# Reading a nanobody interface on an acyl dehydratase

A tryptophan on a strand is the most distinctive feature of this site: a broad aromatic surface with hydrophobic helix residues close by and a small group of charged residues further along. It belongs to an acyl dehydratase from Stappia sp., the target here. The binder is a nanobody (VHH), a single antibody domain that makes contact mostly through three loops, CDR1 to CDR3. Nothing below was measured: the structures and the binding outcomes are all computed predictions.

Target sequence: MTKPGTDWTPLGETRLDTGFARVSQFARALGQEERNAVPATFAATILSDPALTGPVLALAQARGAAVVHQAQEFRYHRDLKPDMRYEVKLEWLQEPGREDRVAVRGLVRDETGDLLQEFRADIVFFENRGTHDGTGAQG

Starting binder sequence: QVQLVESGGGLVQPGGSLRLSCAASRSISDFFVVGWYRQAPGKERESVASHIINGLTAYADSVKGRFTISRDNAKNTVYLQMNSLKPEDTAVYYCTTIDLRSLRRSWGQGTQVTVSS

Structure prediction before any mutation:
Amino acid sequence: MTKPGTDWTPLGETRLDTGFARVSQFARALGQEERNAVPATFAATILSDPALTGPVLALAQARGAAVVHQAQEFRYHRDLKPDMRYEVKLEWLQEPGREDRVAVRGLVRDETGDLLQEFRADIVFFENRGTHDGTGAQG
Amino acid sequence: QVQLVESGGGLVQPGGSLRLSCAASRSISDFFVVGWYRQAPGKERESVASHIINGLTAYADSVKGRFTISRDNAKNTVYLQMNSLKPEDTAVYYCTTIDLRSLRRSWGQGTQVTVSS
């Protein structure tokens, strides 16, 4: 079992609520009218969701590190409809040999399981240089 | 390095319950994620349940409401309580961890769960 077929670890779930109040708040922050369709970038609000930020901050605190959101990528397969509550699955990727960074992705699906949108966020940890003391190094 | 040893698997009738245990050779508090995966014959390995260091849990849709992941830090043990078992839950169940510092994943050897009348 040394080579599993998946790289991604489930972190949790959240919801992306496209109700009027949520969409209106987002649209006003962008200087846009909120009476139309859900803005194309609305799923980006997940990047500040505690279901995602909580695990990332907990990891950073445990390592004594600062967090930098290095990059993000969104893929749009279908538009989001207003007045929906989409389930969002959050997943984590650590690549071998990269202890200073992780990726988080979100998968937004409708009720039938169709993938509507997905994103990936690349996060880098900057550790304090003085935390390594060099005695009795562990492998 | 961490050694993970699963136990509690076996044969059970549909509707029955089992509790899987995973004993870790290190403190469970040293892990960012502890969790369970399973692999049924002819299928890809899939995540079943995860417990994150901040207390959050995640479950596969197929097991929500029936399975519960928990941990006992004093015993360095992760549990999977499996209720209302179905034949499709038949699989080898693997304990897994992600180390908090190295972010490396470790796996147990697996324990067989068979749900059959």

Residues are numbered sequentially along each chain, not by an antibody scheme. The tryptophan is target W92. In the starting model, binder F32 (CDR1) packed against it and against target L11, P55 and L59, while binder I98 and L103 (CDR3) also touched W92. CDR2 lay along target P10, L11, G12 and P55. At the charged edge, binder D61 paired with target K89, and binder K64 with target E13 and E87. Each design below was built on the running best and replaced it only if it was predicted to bind better.

## N54W

Introduced into the running best, at this point the starting design, N54W was predicted to produce a large loss in binding to the target. Binder N54 sits in CDR2, where it had packed on target P55. With W54, the model did not settle on an arrangement firm enough to read contacts from. Tryptophan is far bulkier than asparagine, so the space beside P55 may have been too small for it. The starting design remained the running best.

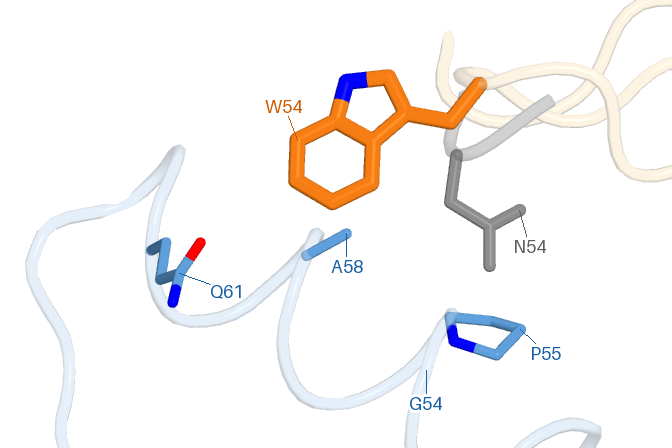
N54W in the binder, with the old side chain gray, the new one orange and target G54, P55, A58 and Q61 blue, the variant laid onto the earlier design's pose. Here and below, any dashes link polar atoms that lie close in one sampled model; the text goes by what most predictions agree on, which may be fewer bonds.

## S50Q

Variant S50Q behaved, by prediction, as a binder equivalent to the running best. Binder S50, also in CDR2, had only grazed target P10, whereas Q50 packed on it. Glutamine is longer than serine but still polar. The extra contact apparently added little overall, and the running best did not change.

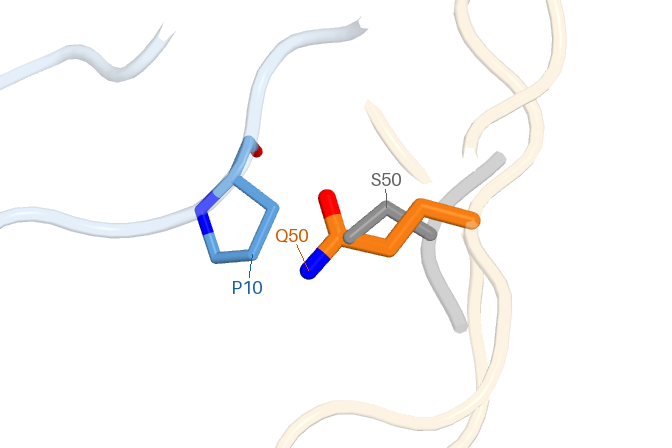
S50Q in the binder, beside target P10.

## I52G

As far as binding the target goes, I52G was predicted to be beneficial, a plain gain. In CDR2, binder I52 had packed on target L11 and P55; G52, with no side chain, kept no steady contact with the target. Elsewhere, binder L100 gained packing on target A58, while the backbone of binder R101 lost its H-bond to target R63. Giving up hydrophobic packing would usually be expected to cost affinity, so the contacts do not really explain this result. G52 was carried forward.

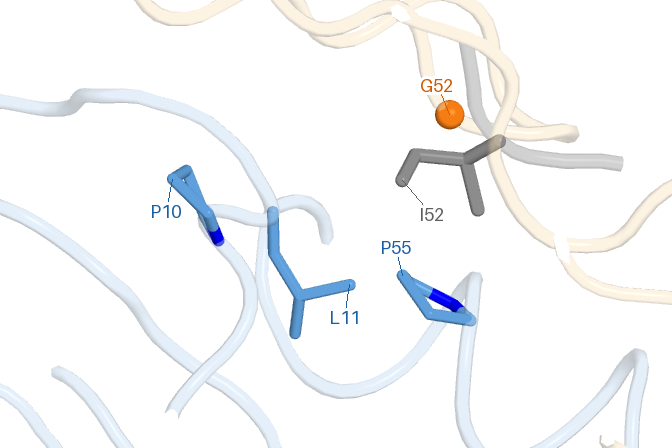
I52G in the binder, beside target P10, L11 and P55.

## V33L

Computationally, the binder carrying V33L bound unfavorably compared with the running best, a plain loss. Binder V33 sits in CDR1 and packed on target T9, and L33 did the same. The differences lay in CDR3, where binder I98 no longer packed on T9 and binder L100 no longer packed on target A58. Leucine is slightly larger than valine, and that extra size may have disturbed its neighbors. V33 stayed in the running best.

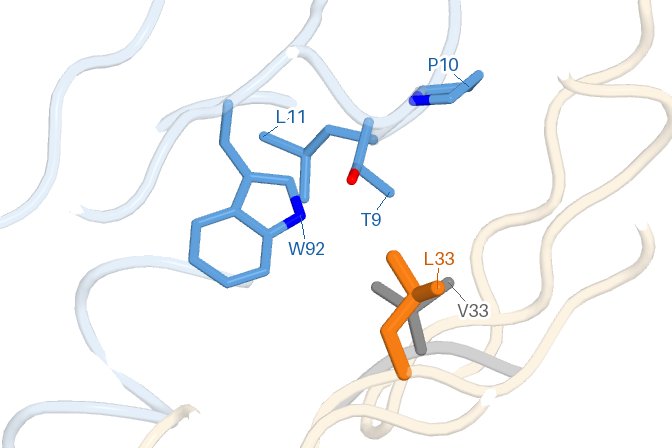
V33L in the binder, beside target T9, P10, L11 and W92.

## S50F

Flag on S50F: possible affinity loss, predicted to be plain in size. In the running best, which now had G52, the side chain of binder S50 made an H-bond to the backbone of target P10 and packed on that residue. For F50 no dependable pose emerged. The phenylalanine side chain is nonpolar and cannot replace that H-bond, which is a likely part of the problem. The running best kept S50.

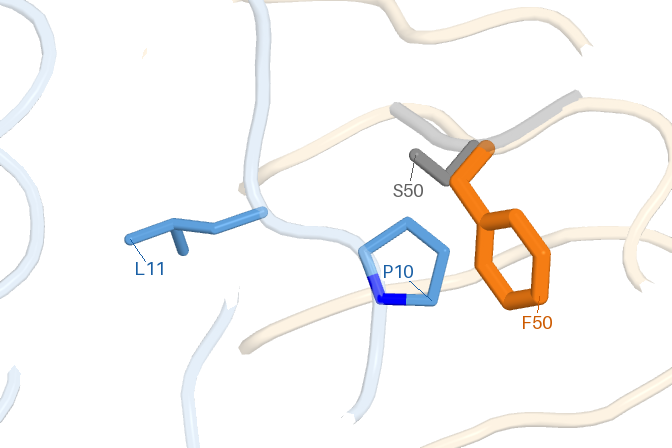
S50F in the binder, beside target P10 and L11.

## L56W

So, the L56W variant versus the running best: the variant was predicted to bind much weaker. Binder L56, in CDR2, had packed on target A51. The model could not place W56 with any confidence. Both side chains are hydrophobic, so the more likely obstacle is size, with tryptophan too large for the room available near A51. The running best was unchanged.

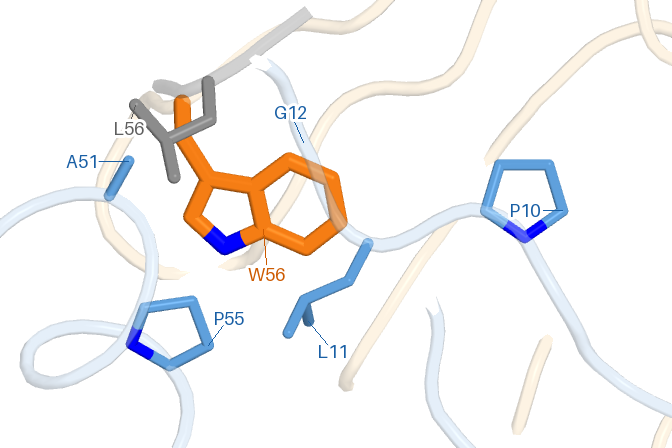
L56W in the binder, beside target P10, L11, G12, A51 and P55.

## F32Y

Introduced into the running best, F32Y was predicted to produce a large loss in binding to the target. Binder F32 is the CDR1 residue that packed on target L11, P55, L59 and W92. Tyrosine keeps the aromatic ring and adds a hydroxyl, yet the model found no reliable pose for it. That polar group may be poorly suited to such a largely hydrophobic setting. F32 was retained.

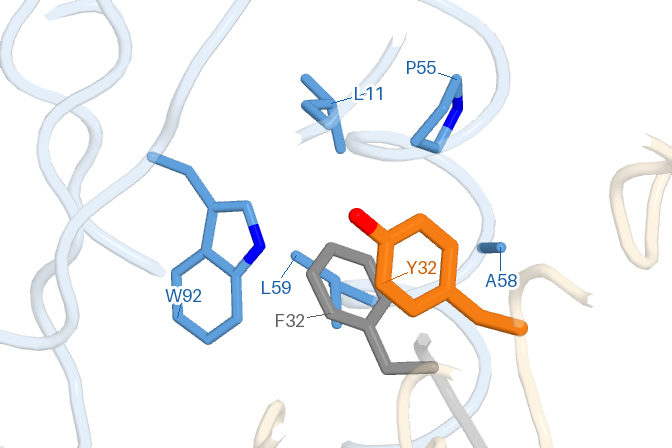
F32Y in the binder, beside target L11, P55, A58, L59 and W92.

## A58I

Variant A58I behaved as a severely compromised binder in the predictions. Binder A58, at the end of CDR2, had packed on target G12, where two small residues met. I58 gave no interface that could be trusted. Isoleucine is considerably larger than alanine, and the close approach to G12 probably left no room for it. The running best stayed as it was.

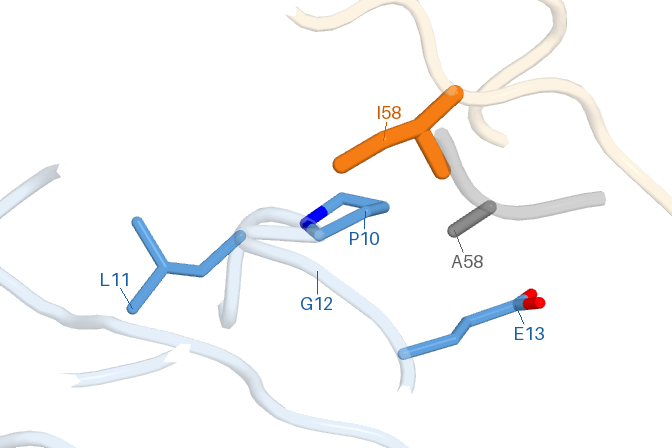
A58I in the binder, beside target P10, L11, G12 and E13.

## L103D

As far as binding the target goes, L103D was predicted to be strongly detrimental. Binder L103, in CDR3, had packed on target L59, W92 and Q94. With D103 the model lost its confident placement. The substitution put a negative charge where a hydrophobic side chain had rested against leucine and tryptophan, an exchange likely to be costly. L103 remained in the running best.

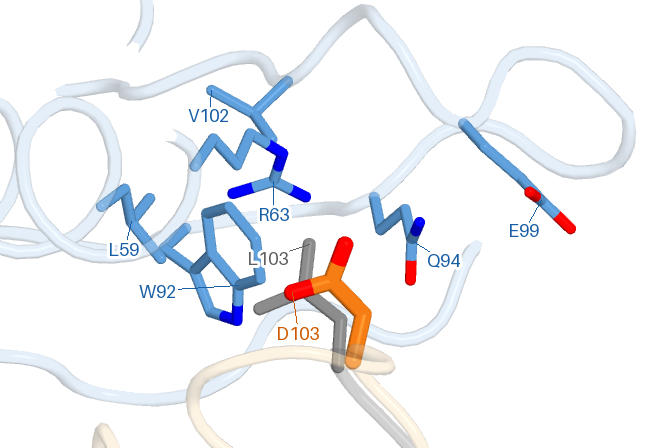
L103D in the binder, with target L59, R63, W92, Q94, E99 and V102, the variant laid onto the earlier design's pose.

## S50G

Computationally, the binder carrying S50G bound far less favorably than the running best. Glycine has no side chain, so it could offer neither the H-bond to the backbone of target P10 nor the packing that binder S50 had supplied, and no clear pose was found. S50F had also removed the polar group. S50Q, which kept one, came out level, though it was tried before G52 was in place. A polar side chain therefore seems to matter here. The running best kept S50.

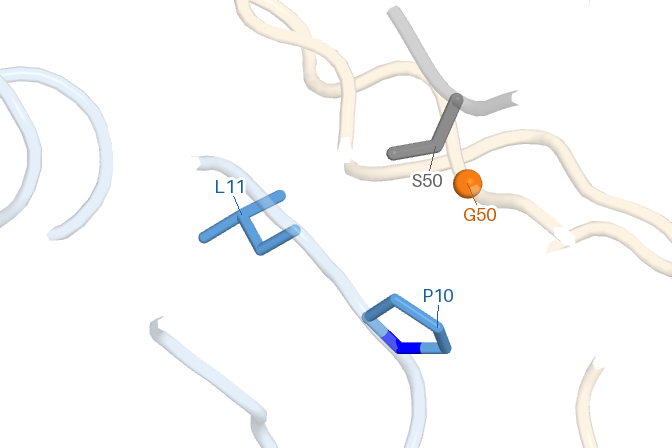
S50G in the binder, beside target P10 and L11.

## F32A

Flag on F32A: possible affinity loss, and a large one by prediction. The substitution stripped away the ring that binder F32 had packed on target L11, P55, L59 and W92, and the model no longer gave a confident pose. Alanine is probably too small to fill that space. Together with F32Y, this suggests that the position needs the full ring and tolerates no added hydroxyl. F32 stayed.

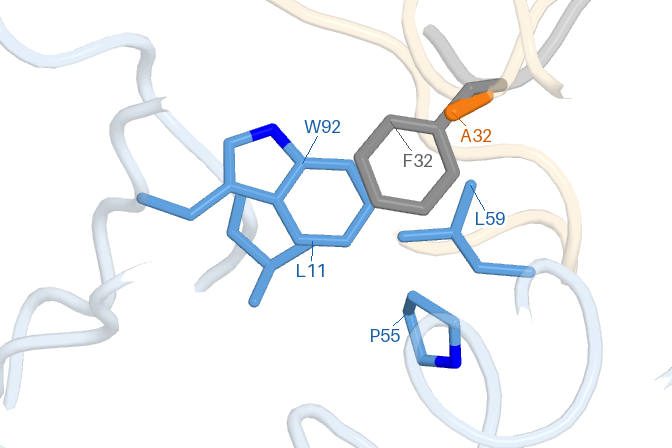
F32A in the binder, beside target L11, P55, L59 and W92.

## T57P

So, the T57P variant versus the running best: the variant was predicted to bind much tighter. Binder T57, in CDR2, had shared a backbone-backbone H-bond with target E13, while P57 merely skimmed target G12 and E13. Around it, binder L56 took up a backbone-backbone H-bond with E13, and the backbone of binder Y59 gained one to target K89. Binder N54 moved its packing from target P55 to G54. Against this, S50 lost its H-bond to P10 and I98 its packing on T9. The new backbone H-bonds may have helped, but the contacts alone do not account for so large a gain. The running best now carried G52 and P57.

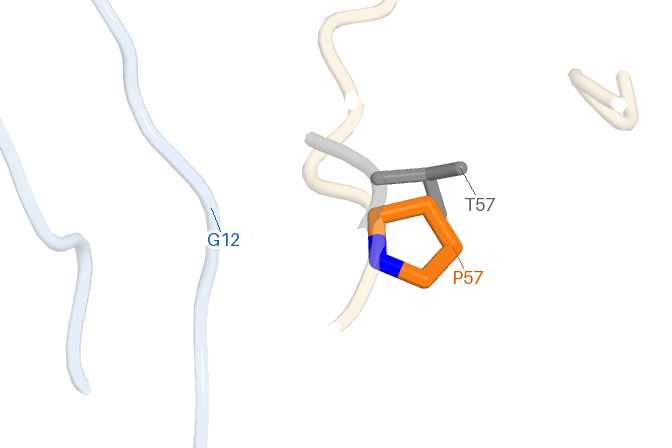
T57P in the binder, beside target G12.

## L100Y

Introduced into the running best, L100Y was predicted to produce a large loss in binding to the target. Binder L100, in CDR3, had packed on target A58, L59 and A62, and its backbone made an H-bond to target R63. No trustworthy pose came back for Y100. Tyrosine is bulkier than leucine and carries a polar hydroxyl, so it was probably a poor match for this small hydrophobic patch. L100 was kept.

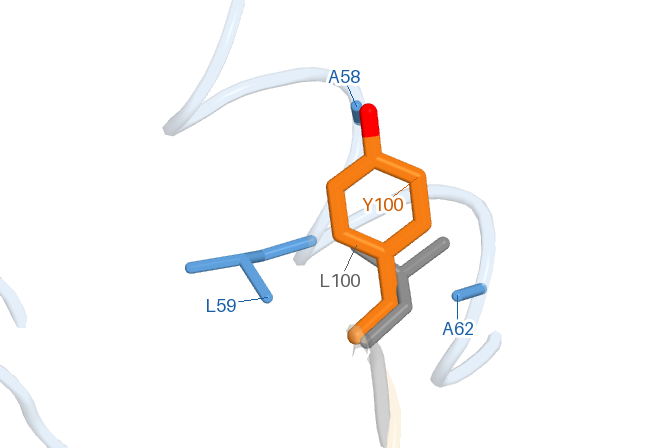
L100Y in the binder, beside target A58, L59 and A62.

## G52P

Variant G52P behaved as an improved binder in the predictions, by a plain margin. In the running best, binder G52 had shared a backbone-backbone H-bond with target L11. P52 gave that up and packed on target L11, G12 and P55, while the side chain of binder S50 gained an H-bond to the backbone of L11. Proline's compact nonpolar side chain probably suits this surface. Packing cannot be the whole story, since the original I52 also touched L11 and P55 yet was predicted to be worse than glycine. P52 joined P57 in the running best.

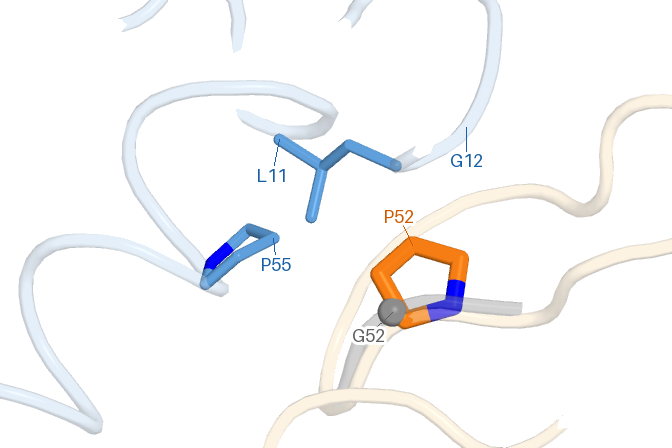
G52P in the binder, beside target L11, G12 and P55.

## A58Q

As far as binding the target goes, A58Q was predicted to be strongly detrimental. Binder A58 now packed on target G12 and E13, and Q58 left the model without a confident interface. Isoleucine had failed here in the same way. One replacement was hydrophobic and the other polar, but both were much larger than alanine, so size is the likelier common fault. The running best kept A58.

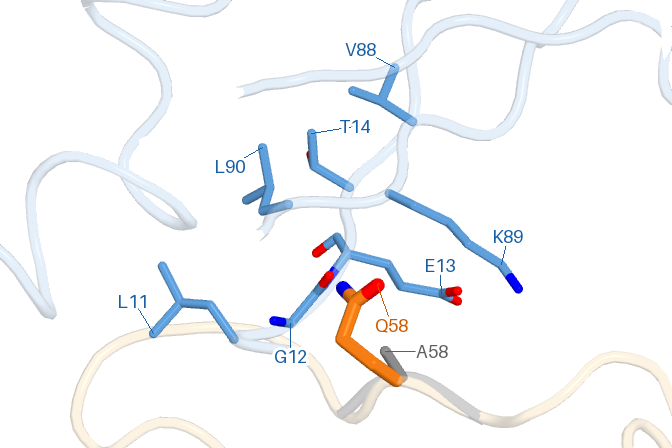
A58Q in the binder, with target L11, G12, E13, T14, V88, K89 and L90, the variant laid onto the earlier design's pose.

## R101S

Computationally, the binder carrying R101S bound comparably to the running best. In CDR3, the side chain of binder R101 had packed on target A62 and made an H-bond to its backbone, while R101's own backbone made an H-bond to target R63. S101 kept only the last of these. The arginine side chain's contacts therefore seem to contribute little overall. R101 stayed in the running best.

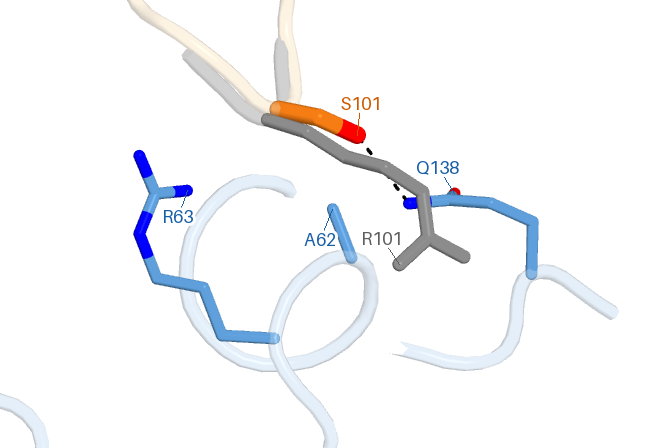
R101S in the binder, beside target A62, R63 and Q138.

## The final design

The best design overall was the one that entered the R101S comparison. It differed from the starting binder by I52P, reached by way of glycine, and T57P, and was predicted to bind far better than the start.

Final binder sequence: QVQLVESGGGLVQPGGSLRLSCAASRSISDFFVVGWYRQAPGKERESVASHPINGLPAYADSVKGRFTISRDNAKNTVYLQMNSLKPEDTAVYYCTTIDLRSLRRSWGQGTQVTVSS

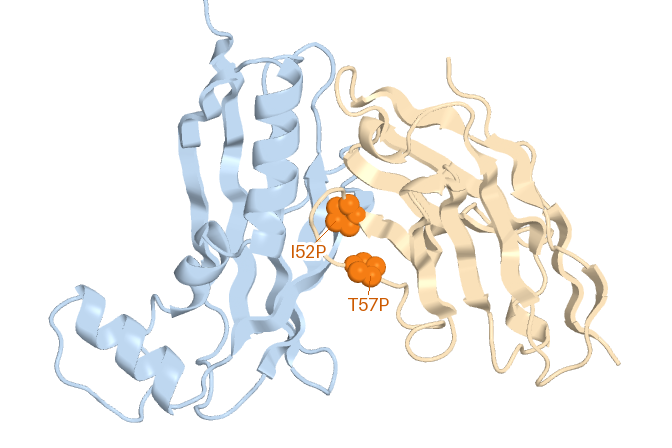
The whole final complex, with the target pale blue, the binder pale orange and the side chains that differ from the start shown as orange spheres.

## What this target wants from a binder

Around target W92, L11, P55 and L59, the predictions favor an unmodified phenylalanine at binder position 32; losing the ring or adding a hydroxyl was costly. In CDR3, they favor leucine at 100, against A58, L59 and A62, and at 103, near W92 and Q94. Tyrosine at the first and aspartate at the second were both predicted to be poor.

CDR2 runs close to the target. The predictions favor alanine at 58, beside G12 and E13, and argue against tryptophan at 54 or 56. Position 50 appears to need a small or medium polar side chain near P10 and L11. Proline was favored at 52 and 57, though the contacts only partly explain why. At 33, valine was preferred to leucine.

Position 101 looks more permissive, since serine matched arginine. The charged pairs, binder D61 with target K89 and binder K64 with target E87, were present in the final model but never tested by substitution, so keeping them is sensible rather than demonstrated.